Student: The target is PchC, the pyochelin biosynthesis editing thioesterase of Pseudomonas aeruginosa: MSAAWVRPFRLTPMPRLRLACFPHAGGSASFFRSWSERLPPDIDLLALQYPGREDRFNEAPATRLEDLADGAALALRDFADAPLALFGHSLGAALAYETALRLESAGAPLRHLFVSAHPAPHRQRGGALHRGDEAALLEDVRRQGGASELLEDADLRALFLPILRADYQAIETYRRAQPIALGG

The starting binder is a nanobody: QVQLQESGGGLVQAGGSLRLSCAASGSISNIYGMGWYRQAPGKEREFVATIRGNGLTNYADSVKGRFTISRDNAKNTVYLQMNSLKPEDTAVYYCAVIKLEDVVYGKYKFYWGQGTQVTVSS

The predicted pose of the binder on its target:
């Protein structure tokens, strides 16, 4: 259940805040591992692990952002016994936003939501990069600052390109009709 | 260590078919995926097809629709059915196993077979 979705890089009994981080498109929970060294010791660090990545490699990747948000929200309810904040960039920003809505609806409202480098959810438009040629997709990832060793190595890239395409499908088909004010 | 045993290569005429197989043994836990890569003389090694433990497949554009990868999980064996072969498919075909070696840091490692020659004559 939550063990599959959440990687606790720092988890203490009585933290001032738990920060749950959502990887960018093509990224994995391990991206956030080193953040624990830069955070105050009373701030917990949790990272989301989406299906199909790293230790979840035997699961099919999700292609709908809503499915990712459903799983993340359900898992993060187990960590709402302390003040919870979400962080996300790019795909992770949209996902953190949708996860926040679900947590609030379930009676586990957030302390904070940190999102960066992503169009406002109601202005997200469908795209076709997930169906386009490999070069265009990889260039867009690099432009957004999401390139990794896995995608730059030709041998490894072949293994992870389907994951990247699934992530792009999730974000490119995601539509947010109207922003909903989050409780504070 | 992962040990890879390839078989099925050979000489075939254009339009023909071959089936490659590769059995993995040894330290085979945490296999992220298995696949086939190829290298023609004077060219860089290139991706042909991969299959992951969840059945998700990926193919190079040049072989899509002609080649089919499959896996027998009980035997840790991957197969490549190659149909409608063309002279440009001539290459040494390498079996690969990709393991997740360090889940905390997200590190993957390739283990390669010795290769099997496929030659497609015109």
């Amino acid at each position: 259940m939550s063990a599959a979705w959440v990687r606790p890089f720092r988890l203490t009994p009585m933290p001032r805040l738990r920060l749950a981080c959502f990887p960018h498109a093509g990224g994995s929970a391990s991206f956030f591992r080193s953040w624990s060294e830069r955070l105050p010791p009373d701030i917990d660090l949790l990272a989301l692990q989406y299906p199909g990545r790293e230790d979840r490699f035997n699961e099919a990747p999700a292609t709908r952002l809503e499915d990712l948000a459903d799983g993340a929200a359900l898992a993060l309810r187990d960590f709402a016994d302390a003040p919870l904040a979400l962080f996300g960039h790019s795909l992770g920003a949209a996902l953190a936003y949708e996860t926040a809505l679900r947590l609030e609806s379930a009676g586990a409202p957030l302390r904070h939501l940190f999102v960066s480098a992503h169009p406002a959810p109601h202005r997200q438009r469908g795209g076709a990069l997930h169906r386009g040629d490999e070069a265009a997709l990889l260039e867009d990832v690099r432009r957004q600052g999401g390139a990794s060793e896995l995608l730059e190595d030709a041998d490894l890239r072949a293994l992870f390109l389907p994951i990247l395409r699934a992530d792009y499908q999730a974000i490119e088909t995601y539509r947010r009709a109207q922003p909903i004010a989050l409780g504070g | 260590q992962v040990q890879l045993q390839e078989s099925g290569g050979g000489l075939v005429q254009a339009g023909g078919s071959l089936r490659l197989s590769c059995a993995a043994s040894g330290s085979i836990s945490n296999i992220y995926g298995m696949g086939w890569y190829r290298q023609a003389p004077g060219k860089e090694r290139e991706f042909v097809a991969t299959i992951r433990g969840n059945g998700l497949t990926n193919y190079a554009d040049s072989v899509k629709g002609r080649f089919t990868i499959s896996r027998d999980n009980a035997k840790n064996t991957v197969y490549l059915q190659m149909n409608s072969l063309k002279p440009e498919d001539t290459a040494v075909y390498y079996c690969a196993v990709i393991k997740l070696e360090d889940v905390v840091y997200g590190k993957y490692k390739f283990y390669w077979g010795q290769g099997t020659q496929v030659t497609v004559s015109s």

Where do they meet?

Tutor: All structures and binding outcomes here are computed predictions, with no assay behind them. Numbering is sequential along each chain, without an antibody scheme. The site spans the target's G52–P61 loop and a helical patch including L156, L159, F160 and I163. The binder's CDR2 and CDR3 touch both, while its framework Y37, R45 and W112 gather around target D155.

Student: What does F110L do in CDR3?

Tutor: Predicted affinity rises sharply, making this the running best. Leucine keeps target D155 and L156 but releases L159, whose backbone now hydrogen-bonds to binder R52. The smaller side chain may let the interface settle better.

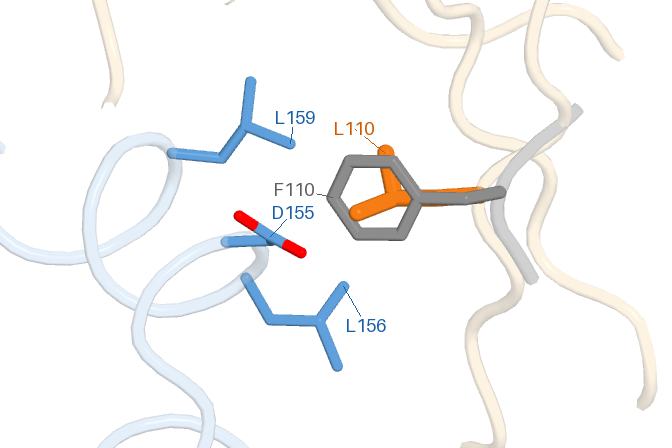
F110L beside target D155, L156 and L159, with the old side chain gray, the new orange and the target blue. The close-ups each come from a single predicted structure, whose polar contacts are dashed; the text counts only contacts that most of the models share.

Student: And G53A, in CDR2?

Tutor: It is predicted to weaken binding and is dropped. Glycine's backbone hydrogen-bonds to target N58, which alanine only grazes. Binder N54 shifts its bond from target N58 to E59, suggesting that the methyl nudges the loop.

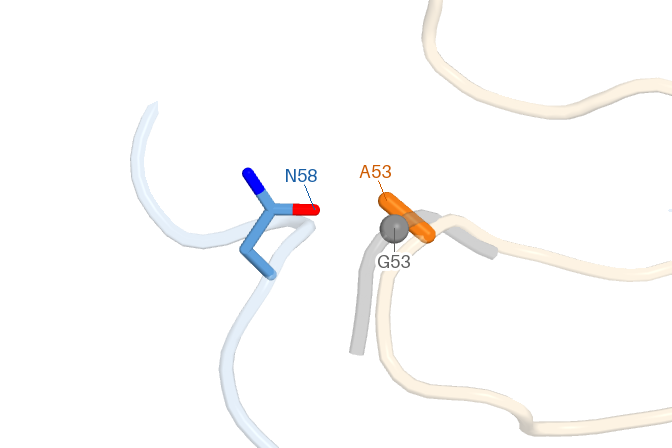
G53A beside target N58.

Student: What about I31F+G53S+V103Y?

Tutor: Predicted affinity falls steeply. Position 31 still has no steady contact, serine hydrogen-bonds to target N58, and tyrosine rests against target D55, which valine only brushed. Binder R52 loses its bond to target L159, but no single mutation can be blamed.

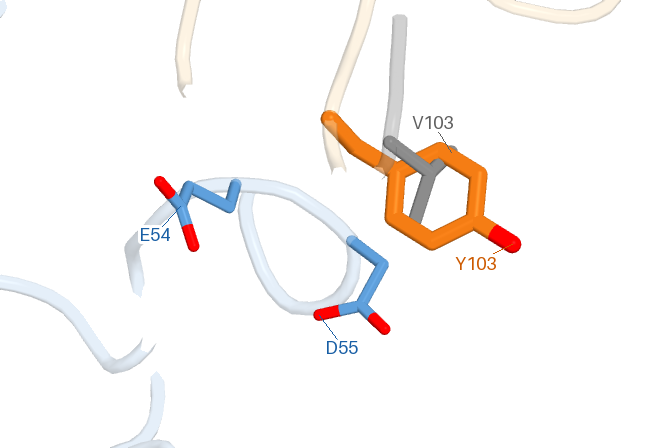
V103Y near target E54 and D55.

Student: How does Y32D+G33Y+Y108F fare?

Tutor: It is predicted to destabilize the complex severely, leaving no reliable pose. Y32D puts a charge where a ring met target F57, G33Y adds bulk nearby, and Y108F removes the hydroxyl bonded to target E54's backbone. Any of these could contribute.

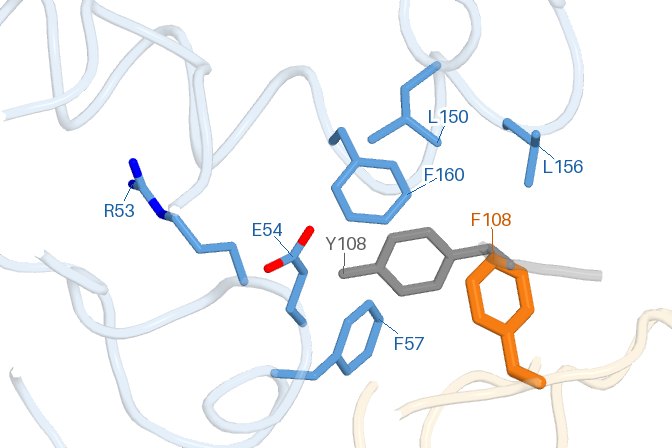
Y108F laid onto the earlier pose, near target E54, F57, L150 and F160.

Student: And N54R+V103N+G106K?

Tutor: This trial is predicted to impair binding greatly. Position 54 loses its hold on target N58, and 103 its light touch on D55, though lysine now lies against target E54. Binder R52 also loses bonds to target G52 and L159, so CDR2 seems to loosen.

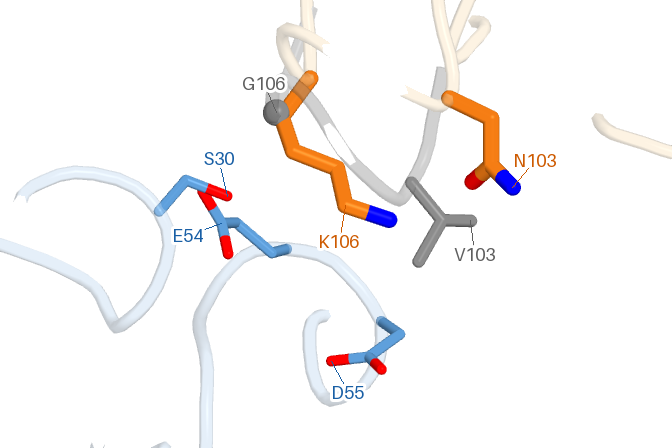
G106K and V103N near target S30, E54 and D55.

Student: What does Y108D do?

Tutor: It is predicted to be strongly deleterious, and no dependable pose emerges. Tyrosine bonds to target E54's backbone and lies against F57, L150 and F160. A short, charged aspartate probably cannot span that distance or suit those hydrophobic neighbours.

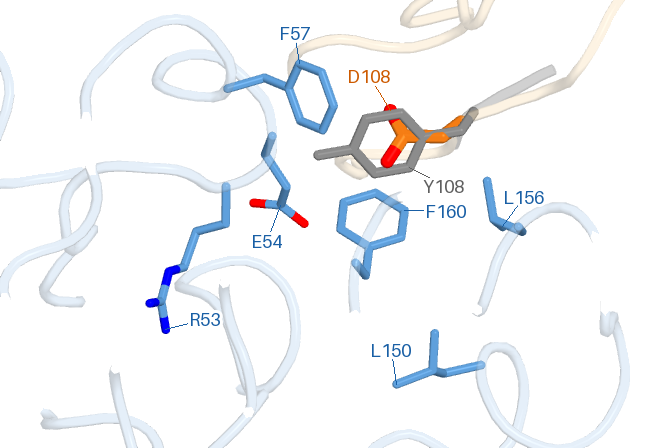
Y108D with target E54, F57, L150 and F160.

Student: What comes of the binder mutations N58D+I98L+G106N?

Tutor: Predicted affinity falls. Aspartate lacks the amide that donated a hydrogen bond to target A158's backbone, a plausible cost. Position 98 trades target L156 for F57, and N106 meets target E54 as binder L100 leaves it.

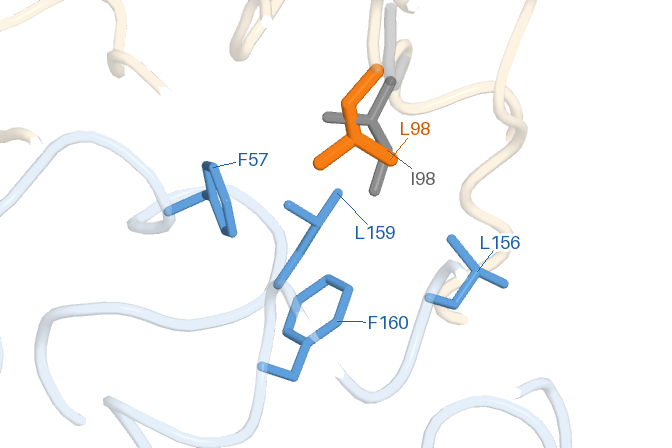
I98L among target F57, L156, L159 and F160.

Student: And L56I+Y105W?

Tutor: The pair is predicted to weaken binding. Isoleucine sits more fully against target P61 and P162, and tryptophan keeps tyrosine's contact with target R33. The cost may lie elsewhere, as binder R52 loses its bond to target L159.

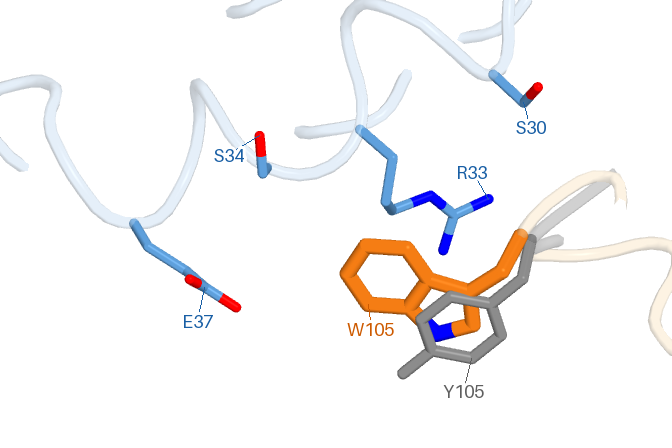
Y105W near target S30, R33, S34 and E37.

Student: What about R52L+G53A+V104D?

Tutor: It is predicted to improve binding and becomes the running best. Leucine gives up arginine's bonds to the target backbone but lies against hydrophobic L159 and I163. Alanine meets target F57, and position 104 exchanges packing against target R33 for a salt bridge with R7. G53A alone was unfavorable, so its partners may alter or outweigh its effect.

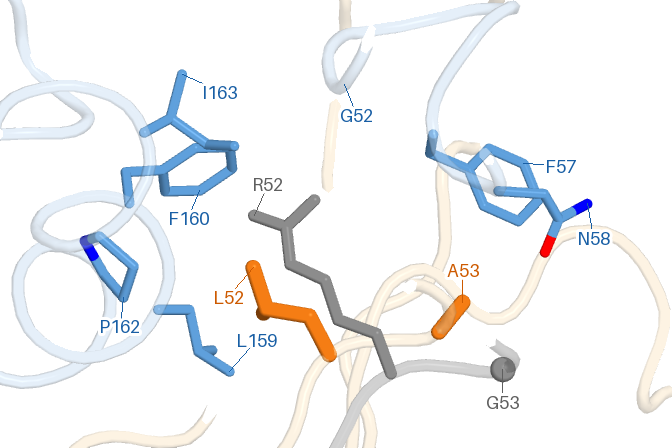
R52L and G53A near target F57, L159 and I163.

Student: How does I98F fare?

Tutor: Predicted affinity drops sharply. The ring keeps target L159 but swaps F160 for L156. It may be too bulky here, despite its suitably hydrophobic chemistry.

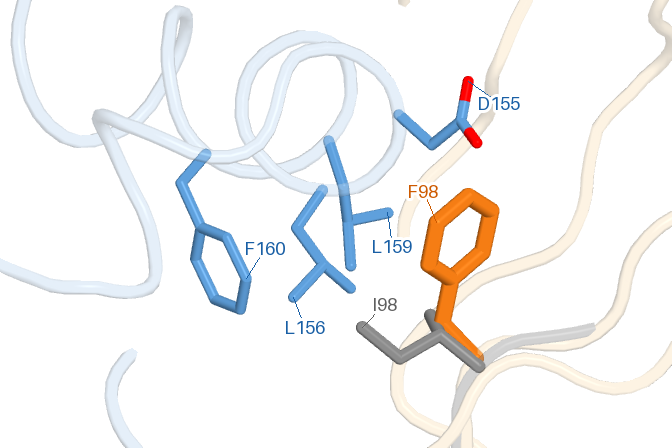
I98F beside target L156, L159 and F160.

Student: And L52I+N54D+L110W?

Tutor: This is predicted to destabilize the complex greatly, with no trustworthy pose to interpret. Isoleucine changes the branching beside target L159 and I163, aspartate brings negative charge toward target E59, and tryptophan may crowd target D155 and L156.

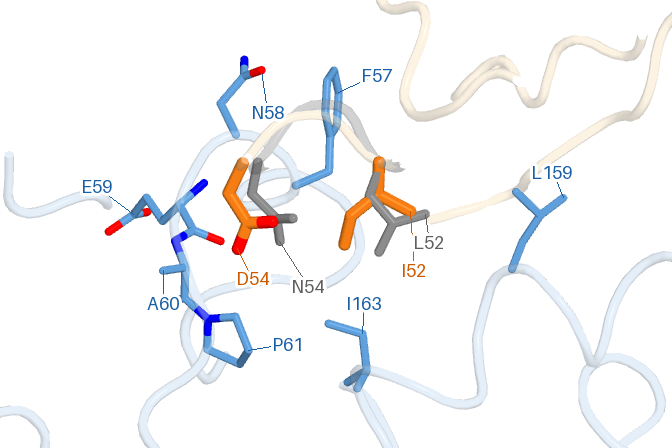
N54D and L52I laid onto the earlier pose, near target E59, L159 and I163.

Student: What does Y32A+I98L do?

Tutor: It is predicted to strengthen binding and is carried forward. Alanine keeps target F57 while giving up L159 and F160, which position 98 still touches. Binder D104 swaps its salt bridge for hydrogen bonds from its backbone to target R7 and R33. Removing the ring may make room for leucine, though neither mutation is tested alone.

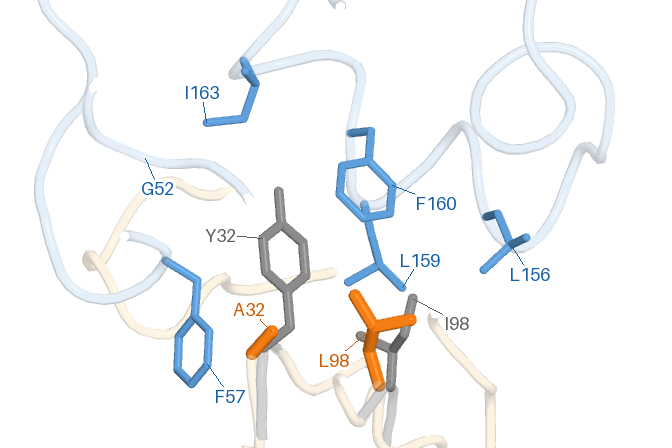
Y32A and I98L near target F57, L159 and F160.

Student: What about G33E+V103I+Y105L?

Tutor: Predicted affinity falls a long way. Glutamate presses a charge against hydrophobic target L159, which glycine only skimmed, and binder T50 loses its grip on target A158. Position 103 trades its backbone bond with target R7 for contact with D55, while L105 stays on target R33. The charge is one suspect.

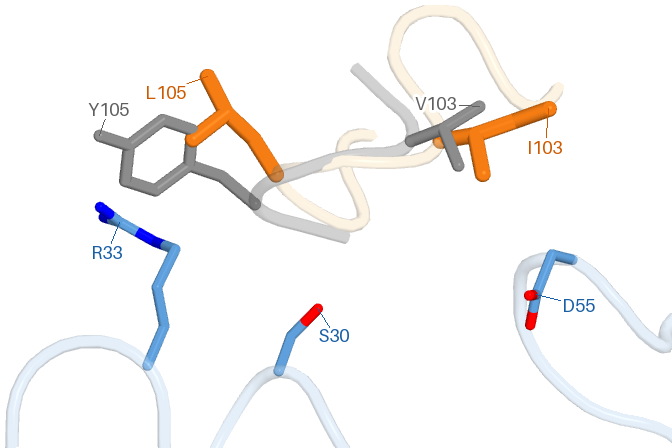
V103I and Y105L near target R33 and D55.

Student: And A32Y+A53G+L98G?

Tutor: The combination is predicted to be highly deleterious. Tyrosine regains target L159 and F160, but position 53 leaves target F57, and glycine at 98 loses target F160 and scarcely reaches L159. That probably leaves a hydrophobic gap.

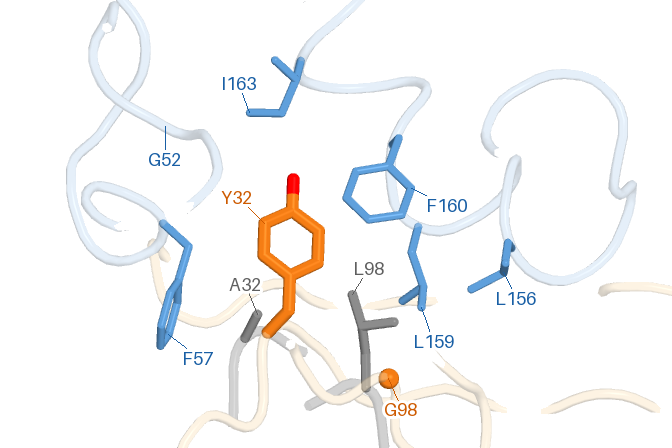
A32Y and L98G near target F57, L159 and F160.

Student: How does D104W+Y108L+L110F do?

Tutor: It is predicted to impair binding severely. Tryptophan lies against target F9 and R33 without the earlier backbone bonds, and L108 loses target E54 and L150. F110 returns to target L159, undoing a favorable mutation, so several costs may combine.

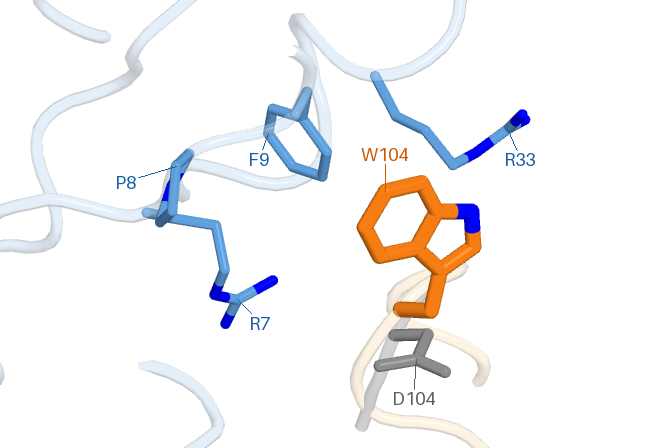
D104W beside target R7, F9 and R33.

Student: And T50S+L100D+Y108H?

Tutor: Predicted affinity falls sharply, so the running best stands. Serine keeps target L159 but loses A158, and aspartate hardly reaches target E54 and F57, where leucine rested. Histidine keeps only target F160, losing L150 and the E54 bond. Repulsion between binder D100 and target E54 may add to these losses.

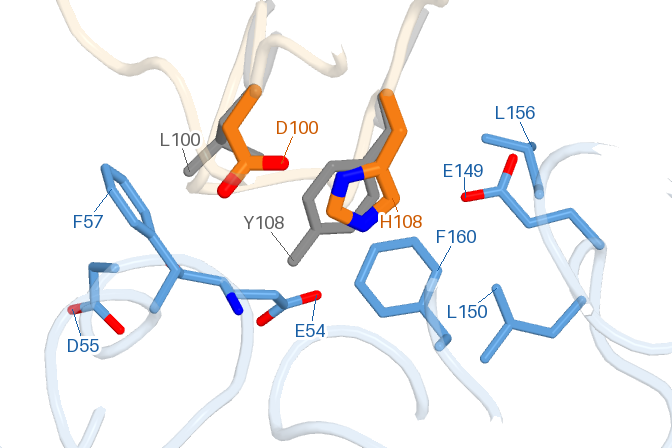
Y108H and L100D near target E54, F57, L150 and F160.

Student: Which design is best overall?

Tutor: Y32A+R52L+G53A+I98L+V104D+F110L, which has a confidently modelled interface and is predicted to bind far better than the start: QVQLQESGGGLVQAGGSLRLSCAASGSISNIAGMGWYRQAPGKEREFVATILANGLTNYADSVKGRFTISRDNAKNTVYLQMNSLKPEDTAVYYCAVLKLEDVDYGKYKLYWGQGTQVTVSS

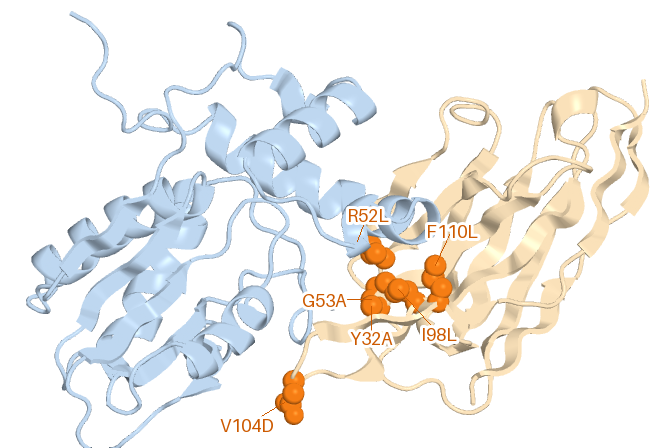
The whole complex, with the target pale blue, the binder pale orange and the mutated side chains as orange spheres.

Student: So what does this target want from a binder?

Tutor: The predictions favor medium-sized aliphatic side chains against its helical patch: leucines at binder positions 52, 98 and 110, though only the gain at 110 is isolated. Alongside them, alanines at 32 and 53 suit target F57.

They also favor keeping binder Y108, whose ring covers hydrophobic surface while its hydroxyl reaches the target backbone. Binder T50, N54 and N58 supply further bonds to that backbone, and D104 meets target R7 and R33. The framework contacts around target D155 persist, but are never varied.

Avoid phenylalanine at binder 98 or 110 and aspartate at 108. With less certainty, since these come in combinations, avoid glycine at 98 and acidic side chains at 32, 33, 54, 58 or 100.